Engineer: The target is a secreted Streptomyces protein, possibly just one domain of it: MRFVRIHHTTVPALLLAGATLLGGPALAATGPDFQYVGQDDRVHGLTSPKGCVEAEGGGARPVTNGTRGSATLYRDPGCSGRVVGVLRPGDISQVRPYFASVRFPVTG

The starting binder is a nanobody, numbered sequentially along its chain: EVQLVESGGGLVQPGGSLRLSCTTSTSLSNILLIGWYRQAPGKQRELVASILFDGKIDYADSMKGRFTISRDNARNTVFLEMNNLTTEDTAVYYCNAYLRAGIGIIGEYWGQGTQVTVSS

Predicted starting complex, target first:
């Protein structure tokens, strides 16, 4: 059973772009650069993730890797167990086996 | 808002064929992933086939060889050709799409579904 979760009308983030970009500190590329849809049918985002990160809600499909490093998807928490996929920078995957955690460069 | 309109469902005899269409209200270039799911009464919804914006296709194992997904970018339409149908293919078929900005996911959409009934 899937719920339609994202009907973003005018997102307040656009307002942040107006206010934040004009007066904010030196900007890095902000916002999620790794995303997945969880088993909870929600889009989850990670911003500049490093090391091992748990997949909140349980990782499912699609998965997008907008980071600069490879992302390794693991079946079990703590980046343990079977590797169920590897996404290079810019890769998009439809992972059918669920994943519980993702490893990014820096610690791996 | 993106709308997905399915068509092409109906009643067909075993061994028959159907072609489903899903027309989107946005250019397919704005779609990260689009495809077909189905749900039979009392069963969980399952993937049938999907196509990424770059053209990579994924089929569920049980559909491979009988079903073909394709797209017509000029008409903003994705098709599912279903051949050699059996009663086990009876289900509501749904179009599903994820809207993109770059490779980022910015929305998820479902069609209303179209009924496919395979019966003699």
């Amino acid at each position: 059973m899937r719920f339609v979760r994202i009907h973003h009308t005018t997102v307040p983030a656009l307002l942040l772009a107006g206010a934040t970009l004009l007066g904010g500190p030196a900007l890095a590329a902000t916002g999620p650069d790794f995303q997945y849809v969880g088993q909870d049918d929600r889009v989850h985002g990670l911003t500049s993730p490093k090391g091992c990160v748990e997949a909140e809600g349980g990782g499912a499909r699609p998965v997008t890797n907008g980071t600069r490093g490879s992302a390794t998807l693991y079946r079990d928490p703590g980046c343990s167990g079977r590797v169920v996929g590897v996404l290079r920078p810019g890769d998009i995957s439809q992972v059918r086996p669920y994943f519980a955690s993702v490893r990014f460069p820096v610690t791996g | 808002e993106v709308q997905l309109v399915e068509s092409g469902g109906g009643l067909v005899q075993p061994g028959g064929s159907l072609r489903l269409s899903c027309t989107t209200s946005t250019s397919l270039s704005n779609i990260l992933l689009i495809g077909w799911y189905r749900q039979a009464p009392g069963k969980q919804r399952e993937l049938v086939a999907s196509i990424l914006f770059d053209g990579k296709i994924d089929y569920a194992d049980s559909m491979k060889g009988r079903f073909t997904i394709s797209r017509d970018n000029a008409r903003n339409t994705v098709f599912l050709e279903m051949n050699n149908l059996t009663t086990e293919d009876t289900a509501v078929y749904y179009c599903n799409a994820y809207l993109r900005a770059g490779i980022g996911i910015i929305g998820e959409y479902w069609g209303q579904g179209t009924q496919v009934t395979v019966s003699s």

What does the site look like?

Analyst: It spans several strands and loops. The binder's Leu32, Leu52, Phe53 and Ile103 gather around target Ile92, while its Leu33 and Tyr98 meet target Pro62. In CDR3, Ile103 and Ile105 form backbone hydrogen bonds with target Thr64 and Gln35, respectively. Binder Asp58 and Asp61 form salt bridges with target Arg96. All structures and binding effects here are computed, not measured.

Engineer: What does Gly107Ala do in CDR3?

Analyst: Predicted affinity falls sharply. The glycine only grazes target Ile6, yet with alanine the binder has no reliable placement. The loop may need a backbone shape or tight clearance that only glycine allows.

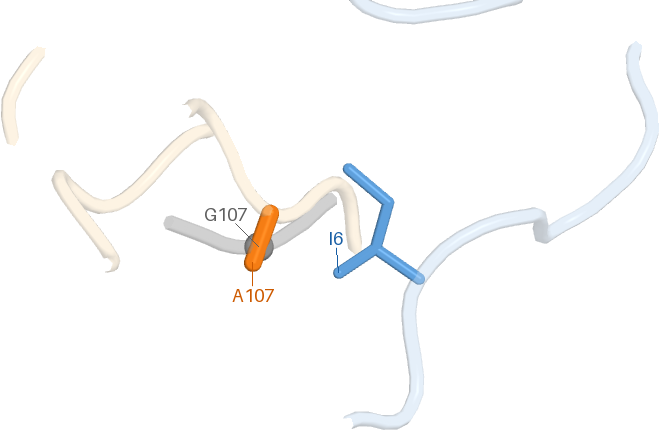
Gly107Ala laid onto the earlier pose near target Ile6, with the old side chain gray, the new one orange and target residues blue. Here and below, any dashes link polar atoms that lie close in one sampled model; only those that persist from model to model count as bonds in the text.

Engineer: And Gly104Ser, in the same loop?

Analyst: The calculation favors it, and it becomes the baseline. Both residues only brush target Gln35, but the pose shifts. Serine may restrict the loop usefully, though no new contact explains the gain.

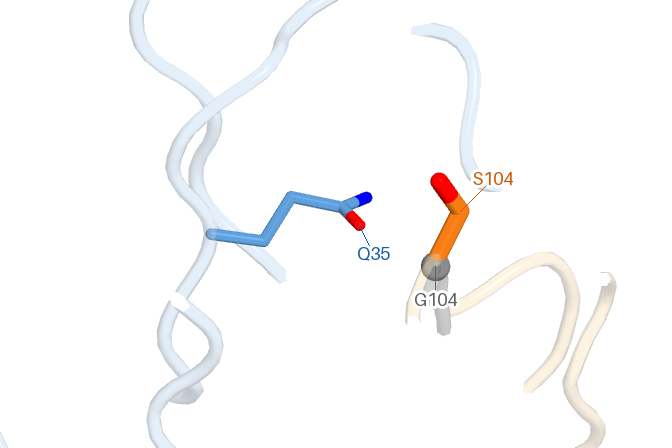
Gly104Ser beside target Gln35.

Engineer: What about Glu108Ser, further along CDR3?

Analyst: It is predicted to be harmless, with no gain, so the baseline stays. A faint contact with target Asp41 disappears, and in a shifted pose binder Ile105 trades side-chain contact with target Gln35 for Pro62. The glutamate's charge seems to matter little here.

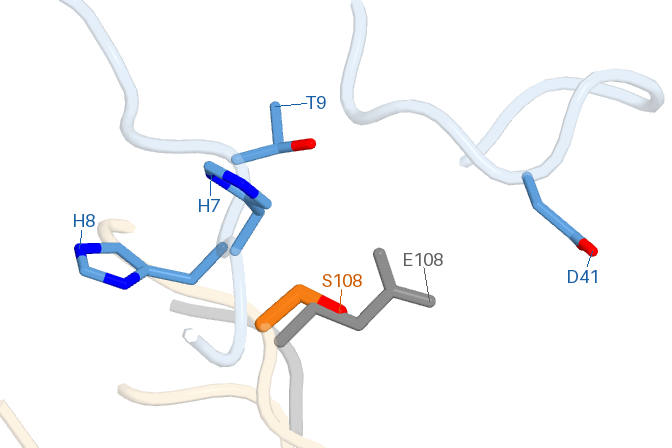
Glu108Ser with target His7, His8, Thr9 and Asp41.

Engineer: How does Tyr98Leu in CDR3 fare?

Analyst: Predicted affinity holds level, and tyrosine stays. Its ring lies against target Val37, Val43 and Pro62, whereas leucine keeps only Pro62. Binder Leu32 leaves target Ile92 and binder Ile103 loses its hydrogen bond, while binder Asp58 gains contact with target Gln94. The ring appears dispensable.

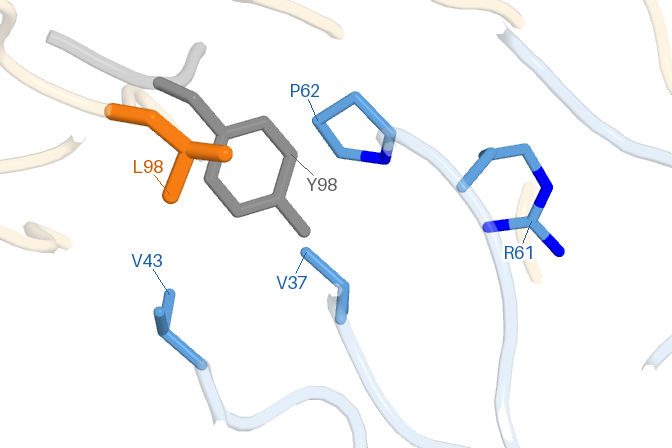
Tyr98Leu among target Val37, Val43, Arg61 and Pro62.

Engineer: What happens with Glu108Tyr?

Analyst: The calculation is indifferent, and the baseline stands. The pose shifts and tyrosine hydrogen-bonds to the backbone of target Asp41, which glutamate only skims. An extra hydrogen bond need not pay, since it can replace one to water.

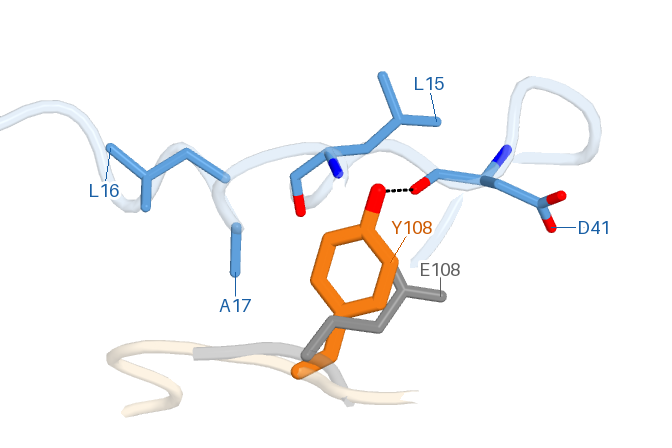
Glu108Tyr near target Leu15, Leu16, Ala17 and Asp41, with the old binder laid onto the new pose.

Engineer: Next is Leu32Val/Ile103Asn/Ser104Asn, spanning CDR1 and CDR3.

Analyst: That candidate is disfavored by the calculation. Valine keeps target Ile92 but no longer reaches Pro62. Asn103 adds hydrogen bonds to the backbone of target Asn65 and Gly90, and Asn104 settles against target Gln35. As the pose shifts, binder Leu47 and Ile105 gain contacts, but binder Asp61 loses its salt bridge. Reduced nonpolar coverage may outweigh the new bonds, though no single change can be blamed.

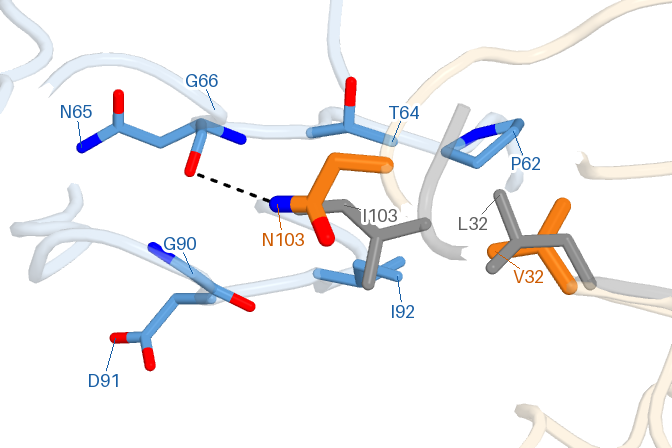
Ile103Asn and Leu32Val with target Pro62, Thr64, Asn65, Gly90 and Ile92.

Engineer: And Ile105Val/Glu108Gln/Tyr109Pro, all in CDR3?

Analyst: Predicted affinity falls. Valine keeps the backbone bond to target Gln35 and contact with Val43, but loses isoleucine's packing against Gln35 and Thr64. Gln108 bonds to the backbone of target Asp41, and position 109 has no stable contact either way. In the shifted pose, binder Leu52 leaves target Ile92 and binder Tyr59 loses its backbone bond to target Arg96. The shorter side chain or proline's rigidity could be responsible.

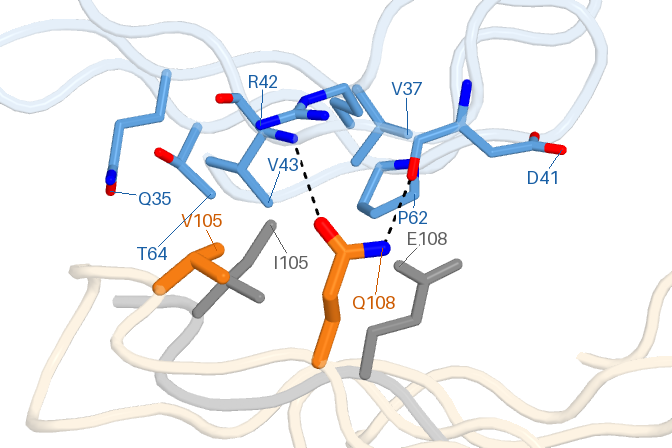
Ile105Val and Glu108Gln with target Gln35, Asp41, Val43 and Thr64.

Engineer: What about Gly107Gln/Glu108Leu/Tyr109Arg?

Analyst: It is predicted to be very harmful, and no dependable complex emerges. Of the original residues, only Glu108 has even a light steady contact, with target Asp41. Losing Gly107 is the likeliest cause, given the alanine result, but it is not isolated here.

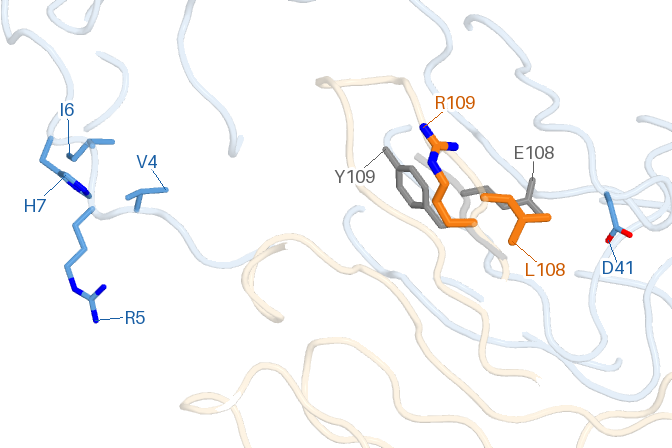
Glu108Leu and Tyr109Arg near target Val4, Arg5, Ile6, His7 and Asp41.

Engineer: How does Ile103Thr do by itself?

Analyst: The calculation disfavors it, so isoleucine stays. Threonine retains the backbone bond to target Thr64 and contact with Ile92, but lets go of Gly90. It is branched like isoleucine yet smaller and more polar, which suggests this patch prefers a fuller hydrocarbon side chain.

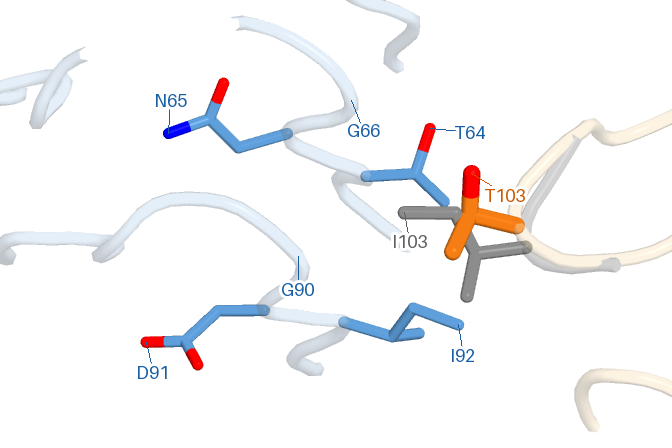
Ile103Thr with target Thr64, Gly90 and Ile92.

Engineer: Over in CDR1, what does Leu33Phe do?

Analyst: Predicted affinity rises, and this becomes the baseline. Leucine touches target Pro62 and Gln94, while phenylalanine keeps only Pro62. The pose shifts, bringing binder Leu47 and Asp58 against target Ala60, although binder Asp61 loses its salt bridge and binder Ile105 leaves target Thr64. Aromatic rings often sit well against proline, which may explain the benefit.

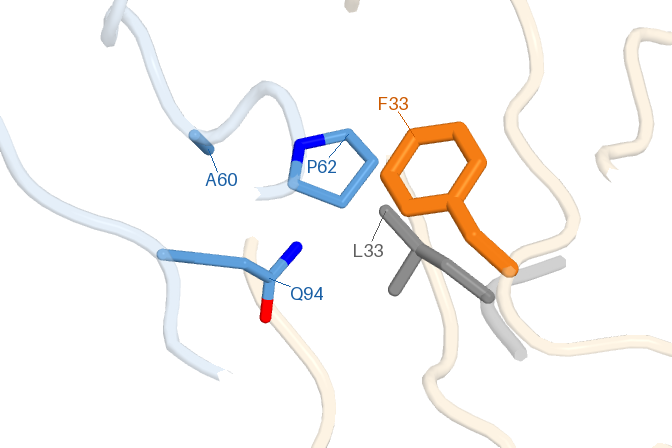
Leu33Phe with target Ala60, Pro62 and Gln94.

Engineer: What does Glu108Ser do on this baseline?

Analyst: It leaves predicted affinity about the same and is not kept. Glutamate now rests against target Val43, which serine hardly reaches, so that contact seems to be worth little.

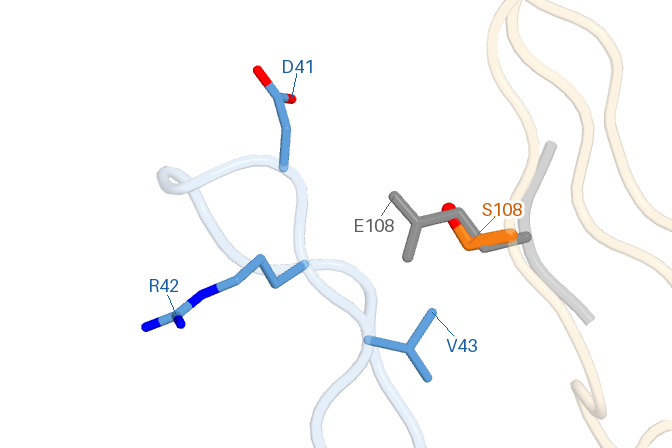
Glu108Ser with target Asp41, Arg42 and Val43.

Engineer: And Asn30Asp in CDR1?

Analyst: It is predicted to be neutral, leaving the baseline as it is. Neither residue makes lasting contact with the target, so the added charge has no evident partner.

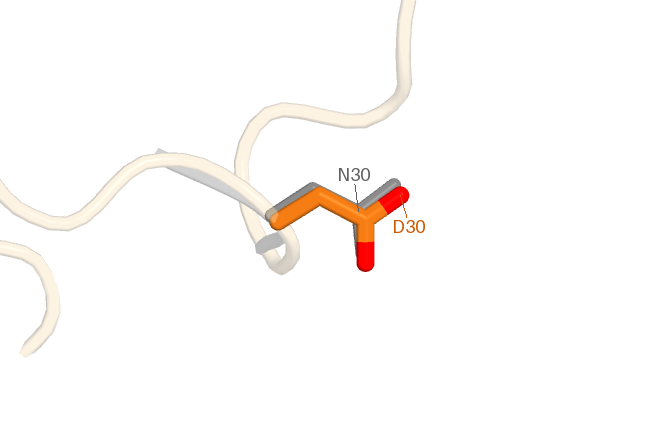
Asn30Asp, with no target residue close enough to be drawn.

Engineer: What about Phe33Trp/Leu52Phe/Ile103Leu, one change in each CDR?

Analyst: The calculation strongly disfavors it. Trp33 keeps target Pro62 and adds a hydrogen bond to the Ala60 backbone. Phe52 adds target Pro62 and Ser93 to leucine's Ile92 and Gln94. Leu103 gives up target Asn65, and binder Leu47 leaves target Ala60. Two enlarged residues may crowd the area around Pro62, but the contacts do not single out a cause.

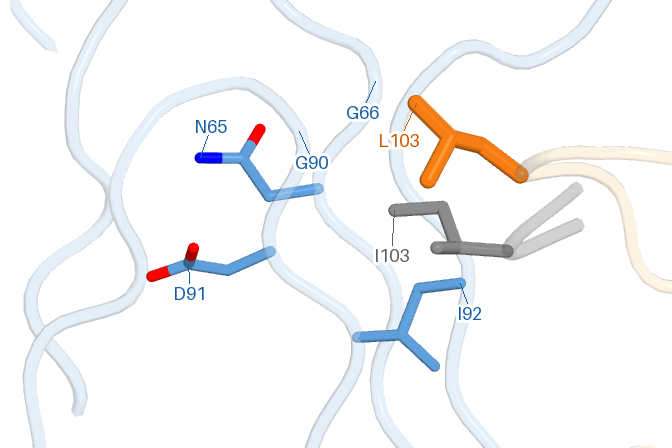
Ile103Leu near target Asn65, Gly90 and Ile92, with the old binder laid onto the new pose.

Engineer: How does Gly107Ala fare with Phe33 and Ser104 present?

Analyst: Again predicted affinity drops steeply, and glycine stays. Neither residue has a persistent target contact, which points toward an effect on the loop's own shape.

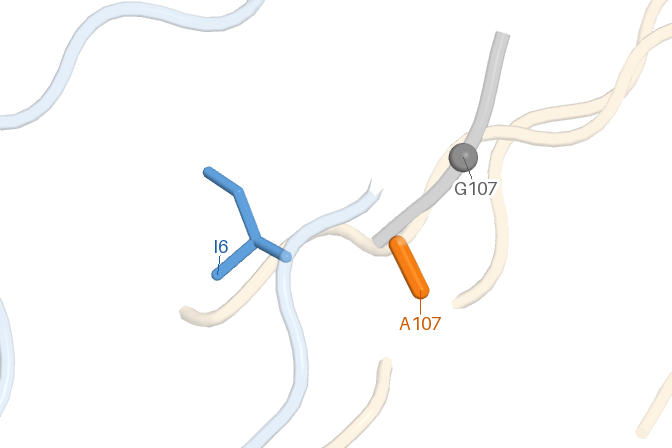
Gly107Ala near target Ile6.

Engineer: What happens with Asn30Asp/Tyr98Leu/Ser104Leu?

Analyst: The combination is predicted to be helpful and becomes the baseline. Asp30 stays clear of the target, Leu98 only skims tyrosine's partners Val37, Val43 and Pro62, and Leu104 brushes target Pro32 as well as Gln35. In the shifted pose, binder Leu47 meets target Arg61, binder Glu108 bonds to the backbone of target Val43, and binder Trp110 meets target Asp41. Binder Leu52 leaves target Ile92, and binder Ile103 loses its hydrogen bond. The first two changes are neutral separately, which hints at Leu104, but they could be acting together.

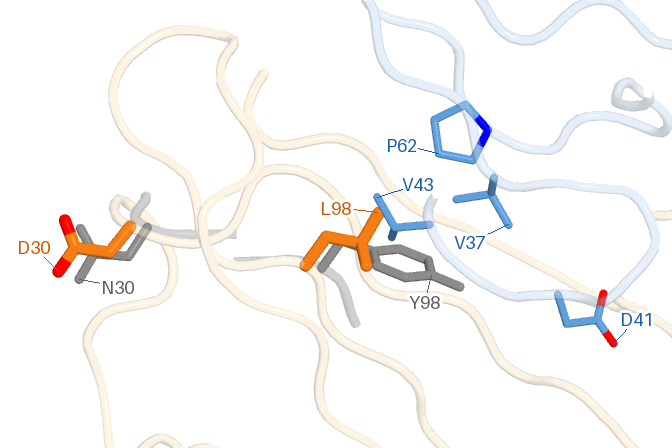
Tyr98Leu and Asn30Asp with target Val37, Asp41, Val43 and Pro62.

Engineer: And Ile106Val in CDR3?

Analyst: Predicted affinity is essentially unchanged, so isoleucine remains. Neither side chain engages the target steadily, consistent with a methyl group being expendable here.

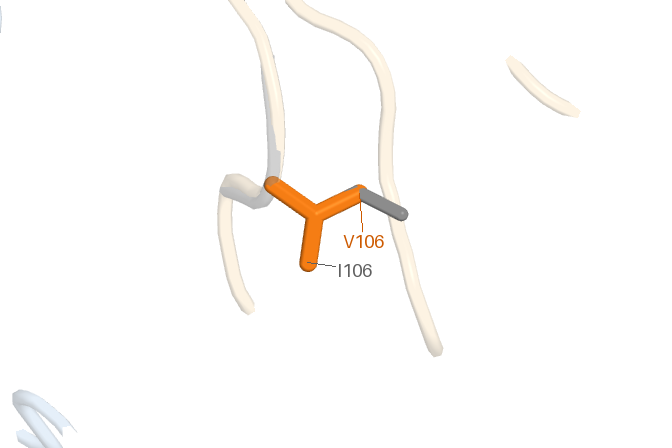
Ile106Val, with the old binder laid onto the new pose and no target residue close enough to be drawn.

Engineer: What about Phe53Arg/Ile103Leu/Ile105Pro, across CDR2 and CDR3?

Analyst: It is predicted to be severely harmful, with no trustworthy binding position. In the baseline, Phe53 and Ile103 cover target Ile92, while Ile105 contacts target Val43 and bonds to Gln35. Arginine brings charge to a nonpolar patch, and proline lacks a backbone NH to donate. Either could be disruptive, and leucine's share is unknown.

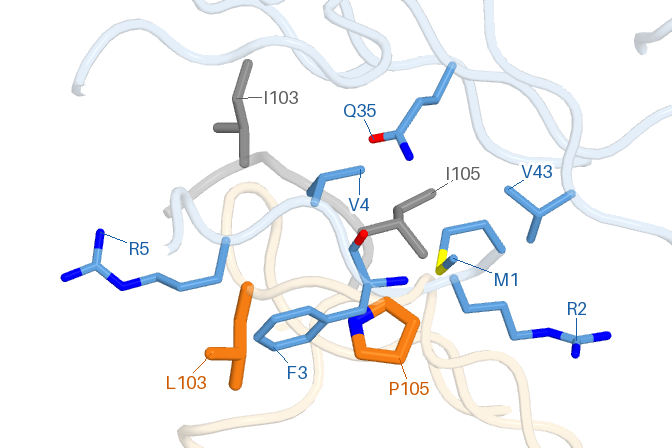
Ile105Pro and Ile103Leu laid onto the earlier pose, with target Met1 through Arg5, Gln35 and Val43.

Engineer: How about Tyr59Ile/Leu104Ile/Glu108Trp, also across CDR2 and CDR3?

Analyst: The calculation rates it about even, so the baseline holds. Ile59 loses tyrosine's backbone bond to target Arg96, and Ile104 adds glancing contacts with target Asp33 and Gly66. Trp108 gives up the bond to target Val43 but lies against it and Thr9, while binder Ile103 gains target Asn65. Gains and losses may cancel.

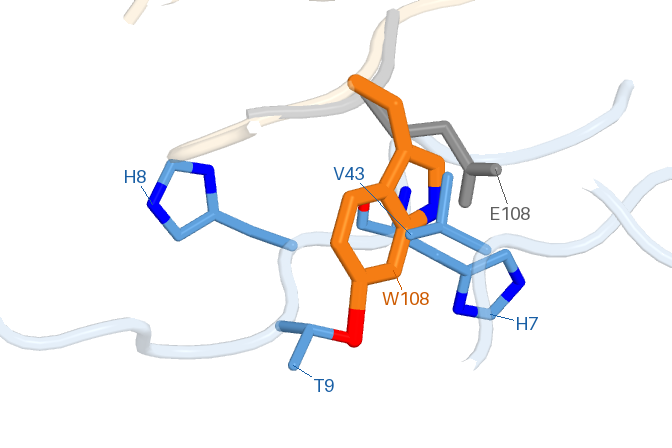
Glu108Trp near target His7, His8, Thr9 and Val43, with the old binder laid onto the new pose.

Engineer: And Glu108Phe alone?

Analyst: Predicted affinity falls a long way. The ring contacts target Val37, Asp41 and Val43 but cannot make glutamate's hydrogen bond. The pose shifts: binder Tyr37 and Arg45 lose target Asp41, and binder Leu47 loses target Ala60, despite regained contacts at binder Phe33, Leu52 and Asp61. Since tyrosine and tryptophan are tolerated in other candidates, bulk alone is a poor explanation. This ring may displace the framework from Asp41.

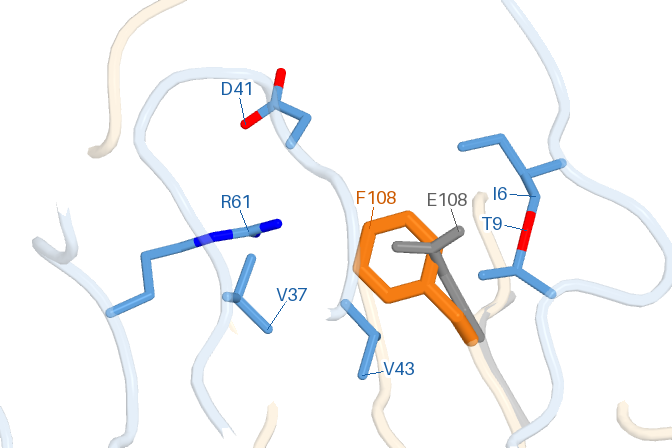
Glu108Phe near target Val37, Asp41, Val43 and Arg61, with the old binder laid onto the new pose.

Engineer: Which design comes out best overall?

Analyst: The one carrying Asn30Asp/Leu33Phe/Tyr98Leu/Gly104Leu. The calculation favors it strongly over the start, and its modelled interface is confident: EVQLVESGGGLVQPGGSLRLSCTTSTSLSDILFIGWYRQAPGKQRELVASILFDGKIDYADSMKGRFTISRDNARNTVFLEMNNLTTEDTAVYYCNALLRAGILIIGEYWGQGTQVTVSS

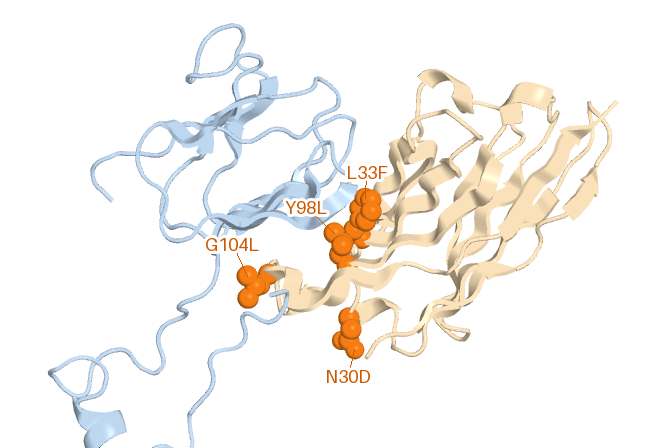
The final complex, with the target pale blue, the binder pale orange and side chains that differ from the start as orange spheres.

Engineer: So what does this target want from a binder?

Analyst: The predictions favor nonpolar coverage of its exposed hydrophobic residues: binder Phe33 on target Pro62, binder Leu32, Phe53 and Ile103 around target Ile92, and binder Ile105 on target Val43, with its backbone bonded to Gln35. Polar contacts complete the modelled interface, with binder Arg45 paired to target Asp41, binder Asp58 to target Arg96, and binder Ser50 to target Gln94, though none of these binder residues is varied.

The predictions also favor keeping glycine at binder position 107, despite its lack of contacts. Positions 30, 98 and 106 tolerate the modest changes tried, and 104 accepts serine, leucine or isoleucine. Position 108 is often permissive, but phenylalanine there is strongly disfavored in the final design. The calculation also argues against a smaller, polar residue at 103 and, less certainly because the changes come in groups, against proline at 105, arginine at 53 or larger rings at both 33 and 52.